A nanobody against SH3 domain-binding glutamic acid-rich-like protein

The surface that this nanobody covered on its target, SH3 domain-binding glutamic acid-rich-like protein, took in a short stretch of strand, the neighbouring helices, an acidic loop and the amino terminus. All structures and contacts here were predicted, and each effect on binding was judged from a computer model's assessment of the interface, with nothing measured.

The target sequence was: MVIKVFIASSSGSTAIKKQQQDIMGFLTVNKIDFEECDIVTSEDNRKWMREHVPEDFRPTTGVPLPPQIFNEEHYCGNYEAFFDAREEHAVYAFLGLTAPPGSKEAEALTRREQQ

The starting nanobody was: QVQLVESGGGLVQAGGTLKLSCAASGSISSFFTMAWYRQAPGKQRELVASINVISATRYADSVKGRFTISKDNAENTLYLRMNSLKPEDTAVYYCKATRPLDEKWYDYWGQGTQVTVSS

The two are predicted to dock like this:
Amino acid sequence: MVIKVFIASSSGSTAIKKQQQDIMGFLTVNKIDFEECDIVTSEDNRKWMREHVPEDFRPTTGVPLPPQIFNEEHYCGNYEAFFDAREEHAVYAFLGLTAPPGSKEAEALTRREQQ
Amino acid sequence: QVQLVESGGGLVQAGGTLKLSCAASGSISSFFTMAWYRQAPGKQRELVASINVISATRYADSVKGRFTISKDNAENTLYLRMNSLKPEDTAVYYCKATRPLDEKWYDYWGQGTQVTVSS
């Protein structure tokens, strides 16, 4: 399974830049392998992202904005969904990955199953 | 394997309310996504609502504000509460669950429950 993070390498938005750094920094620190899919340097990446982000995650004005997170072709979410997953210690589940044994995420999953 | 069994369908007059249930044979907290689809006669099966592992929800435009998806991890059950039902909501409703296992994605479907909304 390959985590793909769609990003804009030359975004004019400080918010988008920070969101991309927050996601990629988290994945790096936790040793989660991922591919950066830059929509500025690759039209194929741009088209693919636009075709695969669900309509409910698009702005009313049309085109989904980076960052967007996928596990292969399966949509995980945008920055807001990632942030919520991290607050709940559910990032591995959000990414469709198995949490490491003994992690806070594995512990949180066990608590949710027992509720 | 996981079994999904829908219930709660039936005949209801327009403006009415139904609550669908989808009982899973195993823990639903392991699913990446659970969803309700529907298929009306002569139409393609369409997504109605979905809920992911962190309880983020998604709705088809035609049902927003009227339908609510929820899940109960302790009861291993997915729900769809349908308010303000319209004749165009008439369809067979299917429960779907999706999860990764051994680096491969698996989809599980129920057999469906009929919802009929009379005018």

Residues were numbered sequentially along each chain, without an antibody numbering scheme. A script chose the substitutions, always in the nanobody, and each design was built on and compared with the best so far, the incumbent.

At the outset, the binder's CDR1 loop met target Glu113 and the area around Cys76 and Gly96. CDR2 reached target Ala85, Ala93 and the acidic loop at Asp56, while CDR3 lay over target Met1, Asn71 and His74.

1. The first design changed Glu103 to Ile in CDR3, and it ranked lower than the start. The glutamate had only grazed target Met1, yet with isoleucine the nanobody could not be placed reliably. So faint a contact did not explain the loss.

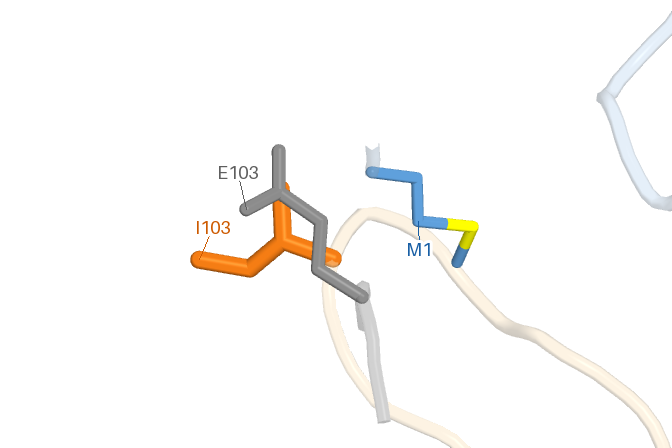
Glu103 to Ile beside target Met1, with the old side chain in gray, the new one in orange and target residues in blue. Each close-up shows one of several predicted models, with close polar atoms joined by dashes; only those that persist from model to model count as bonds in the text.

2. With Lys104 to Phe, one position along, the modelled interaction got weaker. This lysine also just brushed target Met1, and the variant had no dependable binding geometry. Trading an outlying charge for a hydrophobic ring may have disturbed the loop, though the contacts could not show that.

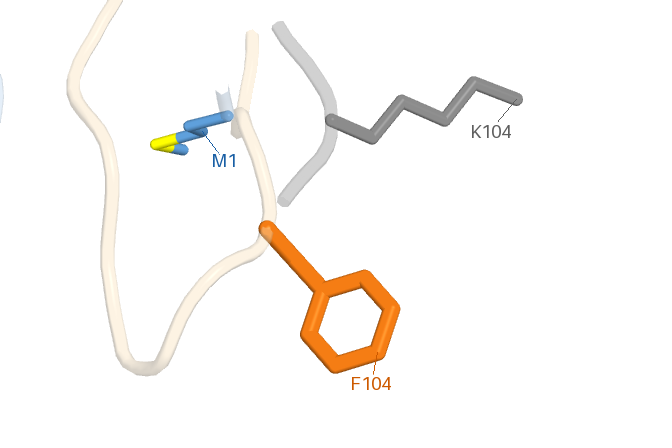
Lys104 to Phe near target Met1.

3. This design combined Ser29 to Leu in CDR1 with Ile54 to Arg in CDR2, and ranked far lower. The serine had hydrogen-bonded to target Glu113, and the isoleucine had rested against target Ala85. Afterwards the placement was uncertain. Leucine added bulk and arginine brought charge to a nonpolar contact, but neither could be blamed separately.

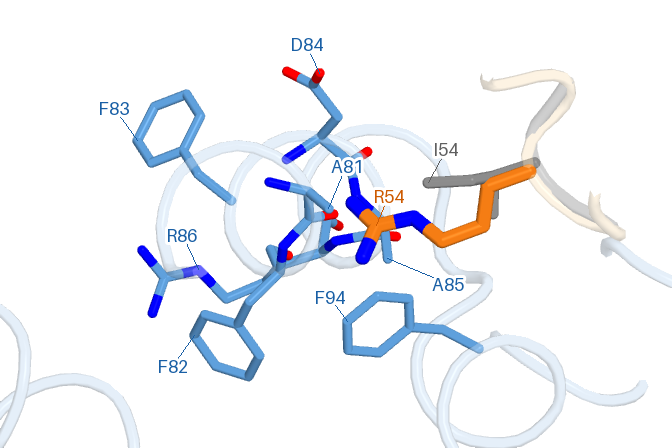
Ile54 to Arg, with the variant laid onto the earlier design's pose, near target Ala81 to Arg86 and Phe94.

4. Arg58 to Ser, in CDR2, made the modelled interaction stronger. The arginine had lain against target Pro54 and Asp56 without forming a salt bridge. Serine stayed against Asp56 and hydrogen-bonded to it, while the binder's Trp105 gained a hydrogen bond to target Glu72. A short hydroxyl side chain apparently fitted this acidic loop better than a long positive one. This design became the incumbent.

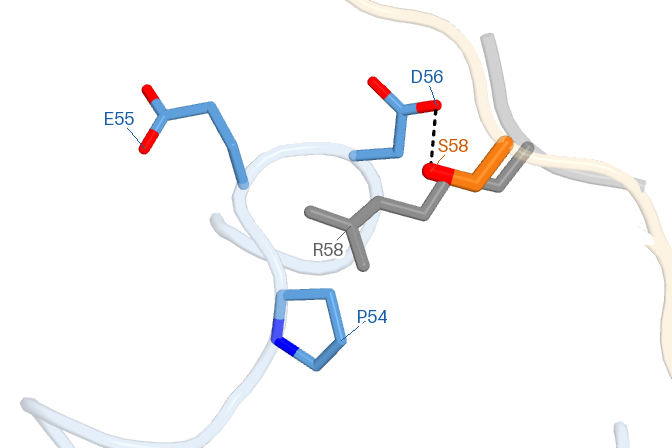
Arg58 to Ser beside target Pro54, Glu55 and Asp56.

5. When Phe32 went to Met in CDR1, the design ranked far lower. The ring had been seated against target His74, Cys76 and Gly96, and with methionine no trustworthy complex emerged. Methionine is hydrophobic but flexible, so the result suggested that this site needed more than a greasy side chain.

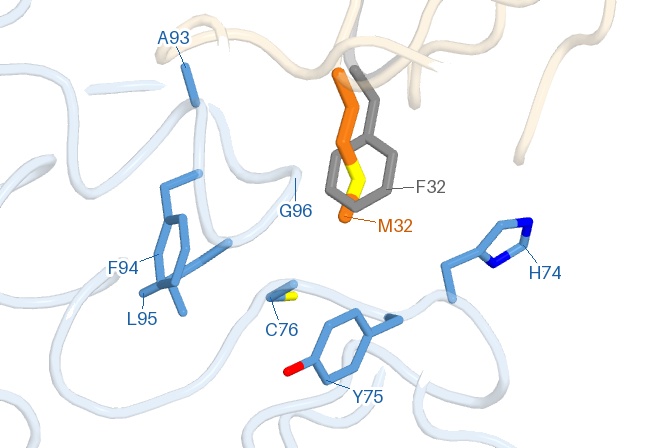
Phe32 to Met among target His74 to Cys76 and Ala93 to Gly96.

6. Changing Ser58 to Lys weakened the modelled interaction. The serine's hydrogen bond to target Asp56 disappeared, and lysine found no lasting partner. Two other links to Asp56 went too: a backbone hydrogen bond from the binder's Tyr59 and a salt bridge from its framework Lys64. As with arginine, a long positive side chain seemed a poor fit despite the nearby acid, and Ser58 stayed.

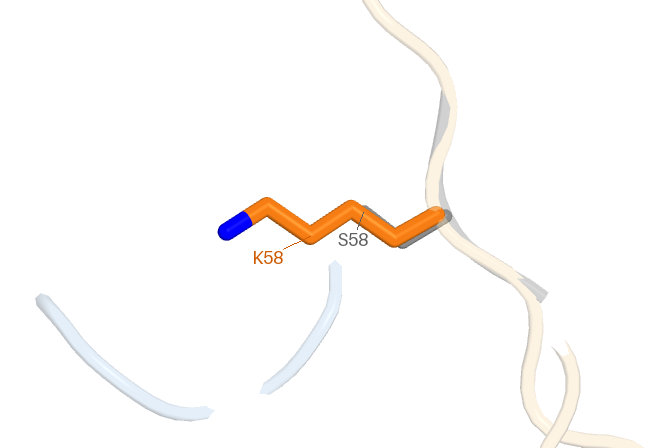
Ser58 to Lys, with the old binder laid onto the new pose and no target residue close enough to be drawn.

7. Glu103 to Ile was made again, now alongside Ser58, and the design ranked lower. This time the contacts could be read, and isoleucine skimmed target Met1 just as glutamate had. The hydrophobic side chain gained nothing visible, and the reason for the drop remained unclear.

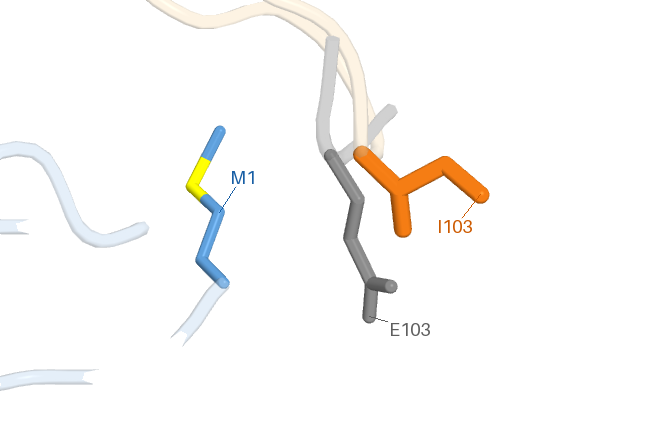
Glu103 to Ile in the Ser58 background, next to target Met1.

8. With Phe32 to Leu, the modelled interaction became much weaker. Where the ring had touched target His74, Cys76 and Gly96, leucine left the whole arrangement in doubt. It preserved the hydrophobic character, but presumably could not supply the same broad, flat face.

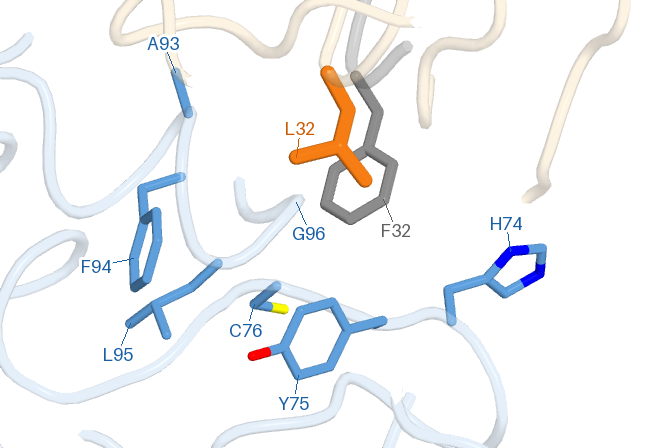
Phe32 to Leu, with target His74 to Cys76 and Ala93 to Gly96.

9. The design carrying Phe32 to Ile ranked far below the incumbent. Again the ring's contacts with target His74, Cys76 and Gly96 gave way to an unreliable model. Isoleucine branches close to the backbone, so a differently shaped aliphatic side chain had also fallen short, which pointed to a need for the ring itself.

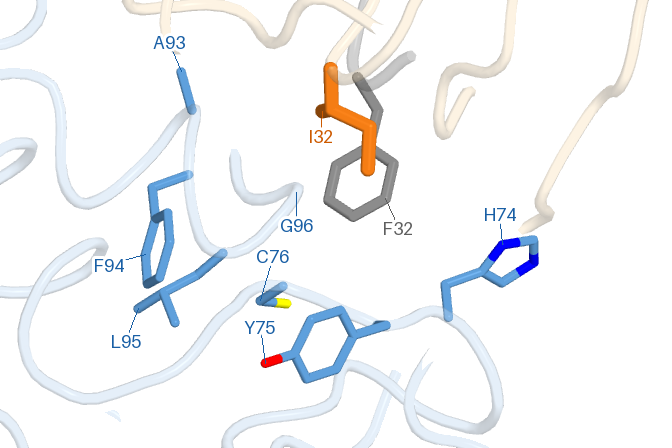
Phe32 to Ile, facing target His74 to Cys76 and Ala93 to Gly96.

10. Phe32 to Ser came together with Tyr59 to Arg in CDR2, and the modelled interaction got far weaker. The first removed the ring from beside target Cys76, and the second altered a residue whose backbone had hydrogen-bonded to target Asp56. The nanobody had no convincing placement. Losing the ring could have been enough, so this said little about position 59.

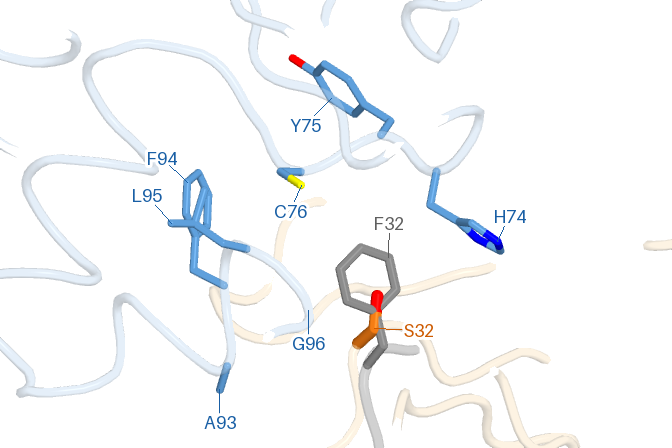
Phe32 to Ser, surrounded by target His74 to Cys76 and Ala93 to Gly96.

11. In CDR3, Trp105 to Ile sent the design far down the ranking. Tryptophan had covered target Met1, Asn71 and His74 and hydrogen-bonded to Glu72 and His74. With isoleucine, the binding geometry became uncertain. That side chain has neither a wide ring nor a hydrogen bond donor, and both probably mattered on this partly polar patch.

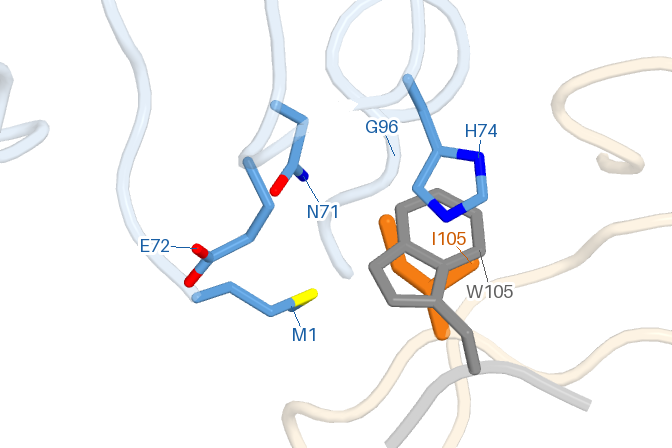
Trp105 to Ile near target Met1, Asn71, Glu72, His74 and Gly96.

12. This design paired Ser30 to Arg in CDR1 with Glu103 to Gly in CDR3, and it ranked higher. Serine had scarcely reached target Leu109 and Glu113, whereas arginine lay along Leu109 and formed a salt bridge with Glu113. The binder's framework Asn73 also gained a hydrogen bond to the backbone of target Arg112. Glycine, like glutamate, only brushed target Met1. Arginine's long stem and charged tip offered the more visible explanation, but the two substitutions were never separated. Both entered the incumbent.

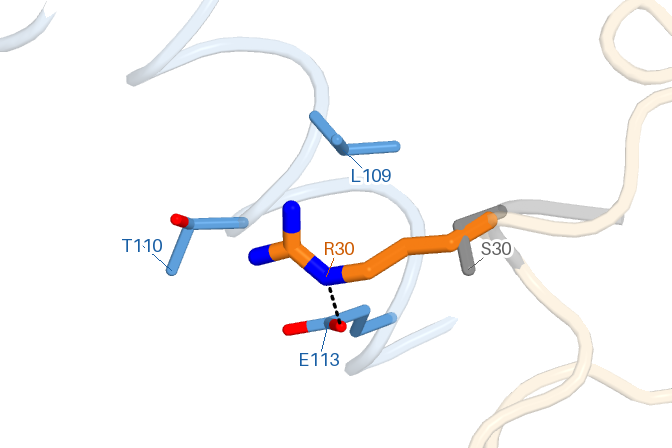
Ser30 to Arg beside target Leu109, Thr110 and Glu113.

13. After Phe32 to Tyr, the modelled interaction was much weaker. Phenylalanine had contacted target His74, Tyr75, Cys76 and Gly96. Tyrosine kept the last two and hydrogen-bonded to the backbone of target Tyr75 and Phe94. Elsewhere, however, the binder's Arg30 lost its contact with target Leu109, and its Ile54 lost target Ala85. Accommodating the hydroxyl seemed to shift the nanobody, at a cost that the new hydrogen bonds did not repay.

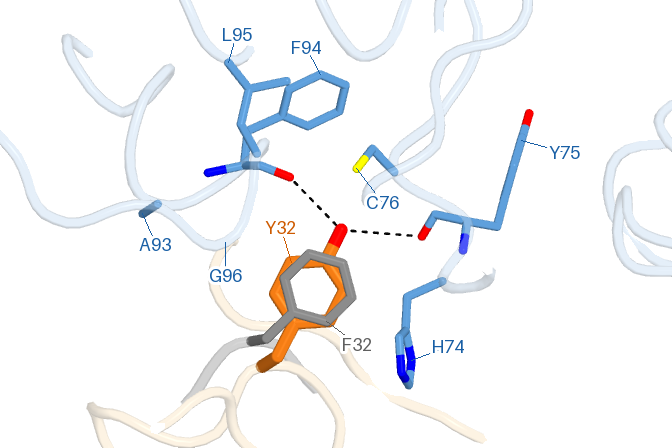
Phe32 to Tyr among target His74 to Cys76 and Ala93 to Gly96.

14. A design with Phe32 to Arg and Ser58 to Gly ranked far lower. It gave up both the ring against target His74 to Cys76 and Gly96 and the hydroxyl that had bonded to target Asp56, and it could not be positioned with confidence. Given the earlier results at position 32, arginine was a plausible cause, but glycine's share was unknown.

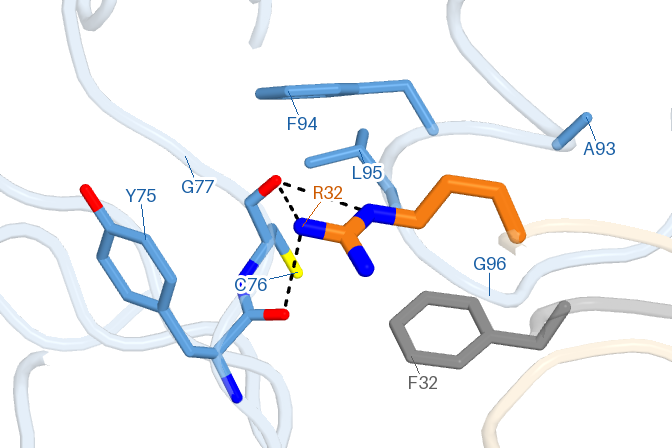
Phe32 to Arg near target Tyr75 to Gly77 and Ala93 to Gly96.

15. Ser29 to Ala, in CDR1, strengthened the modelled interaction. Serine had both touched and hydrogen-bonded to target Glu113, and alanine kept only the touch. The contacts did not explain the gain, although the hydrogen bond may have been dispensable once the binder's Arg30 engaged the same glutamate. Ala29 was carried forward.

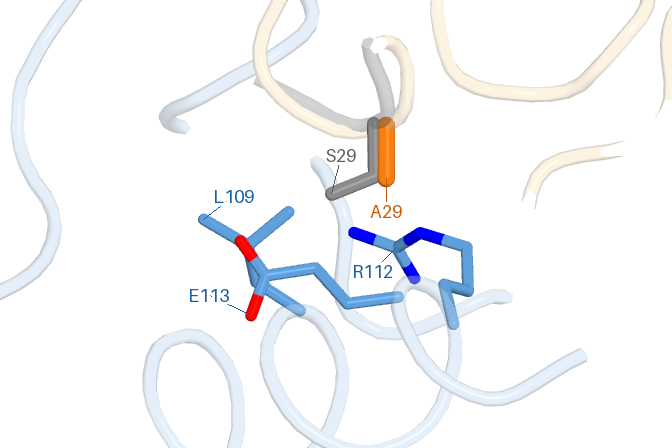
Ser29 to Ala next to target Leu109, Arg112 and Glu113.

16. With Ala56 to Ile in CDR2, the design ranked higher. Alanine had made no consistent contact, while isoleucine reached target Phe57 and Ala81. The larger hydrophobic side chain appeared to fill unused space against two nonpolar partners, and this design took over as the incumbent.

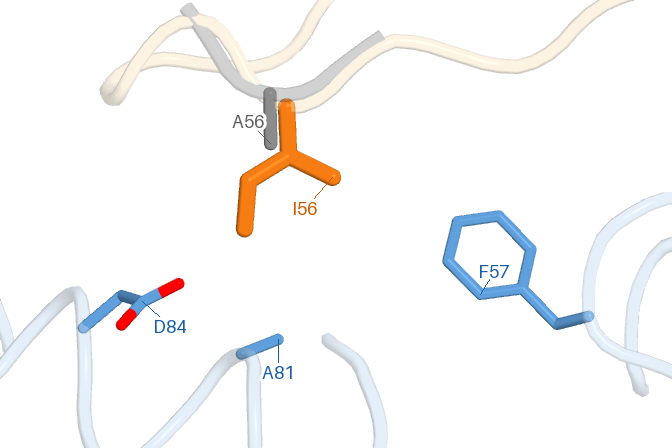
Ala56 to Ile beside target Phe57, Ala81 and Asp84.

17. Exchanging Trp105 for His made the modelled interaction far weaker. Histidine retained the contacts with target Asn71 and His74, including the hydrogen bond to His74, but lost Met1 and the bond to Glu72. The binder's Pro100 also came away from target Met1, although its Phe32 gained a contact with target Phe94. The smaller ring apparently could not span the patch.

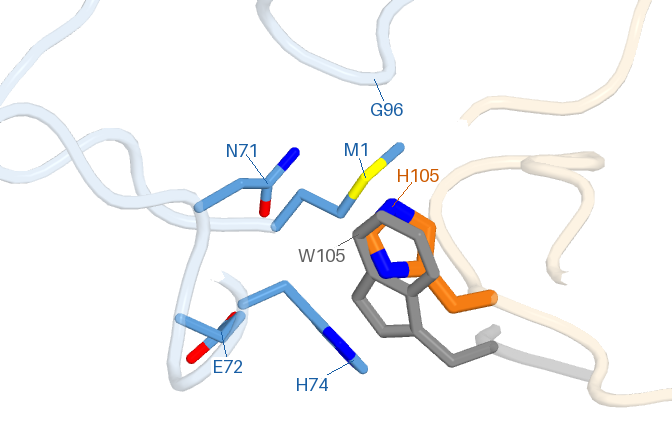
Trp105 to His, with target Met1, Asn71, Glu72, His74 and Gly96.

18. Trp105 to Val gave a design that ranked far lower. Of the tryptophan's contacts and hydrogen bonds, only a faint touch on target His74 remained. The binder's Pro100 lost target Met1, and its Ile54 lost target Glu88. Removing the large ring therefore seemed to loosen the interface well beyond CDR3.

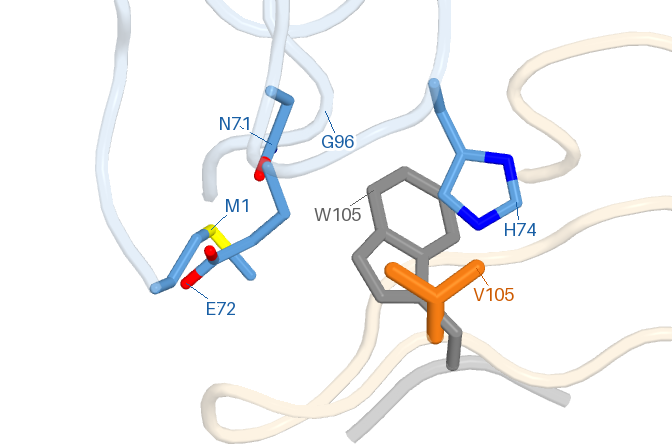
Trp105 to Val, facing target Met1, Asn71, Glu72, His74 and Gly96.

19. With Thr57 to Ser in CDR2, the ranking was essentially unchanged. Both side chains made only glancing contact with target Asp56 and Phe57, so the threonine's methyl group probably contributed little. The incumbent kept Thr57.

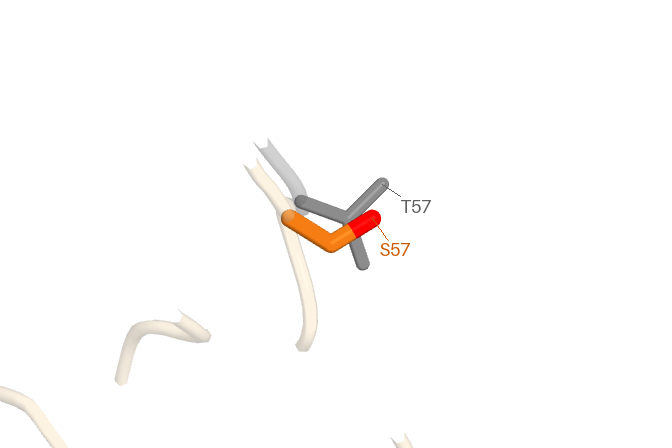
Thr57 to Ser, with no target residue close enough to be drawn.

The best design overall was design 16, which carried Ser29 to Ala, Ser30 to Arg, Ala56 to Ile, Arg58 to Ser and Glu103 to Gly. It ranked far higher than the start, and its interface was predicted with confidence.

Its sequence was: QVQLVESGGGLVQAGGTLKLSCAASGSIARFFTMAWYRQAPGKQRELVASINVISITSYADSVKGRFTISKDNAENTLYLRMNSLKPEDTAVYYCKATRPLDGKWYDYWGQGTQVTVSS

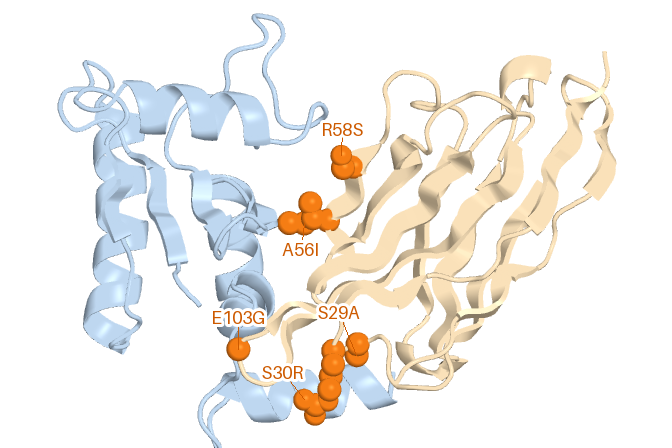
The whole final complex, with the target in pale blue, the binder in pale orange and the side chains that differ from the start as orange spheres.

What the predictions favored for this target was, above all, two aromatic anchors on the binder. Phe32 sat against target His74, Cys76 and Gly96, where even tyrosine was a poor substitute. Trp105 spanned target Met1, Asn71, Glu72 and His74, and none of the smaller side chains tried could replace it.

Around those anchors, the predictions favored a small alanine at binder position 29 and a long, positive arginine at 30, both facing target Glu113, although the arginine was tested only together with Gly103. In CDR2 they favored hydrophobic bulk at 56, against target Phe57 and Ala81, and a short hydrogen-bonding serine at 58. That serine joined the binder's Tyr59 backbone and Lys64 in holding target Asp56, while its Val53 and Ile54 supplied nonpolar contacts with target Ala93 and Ala85.

The predictions argued against replacing either anchor, against long positive side chains at binder position 58, and against isoleucine at 103 or phenylalanine at 104, on the fringe of the interface.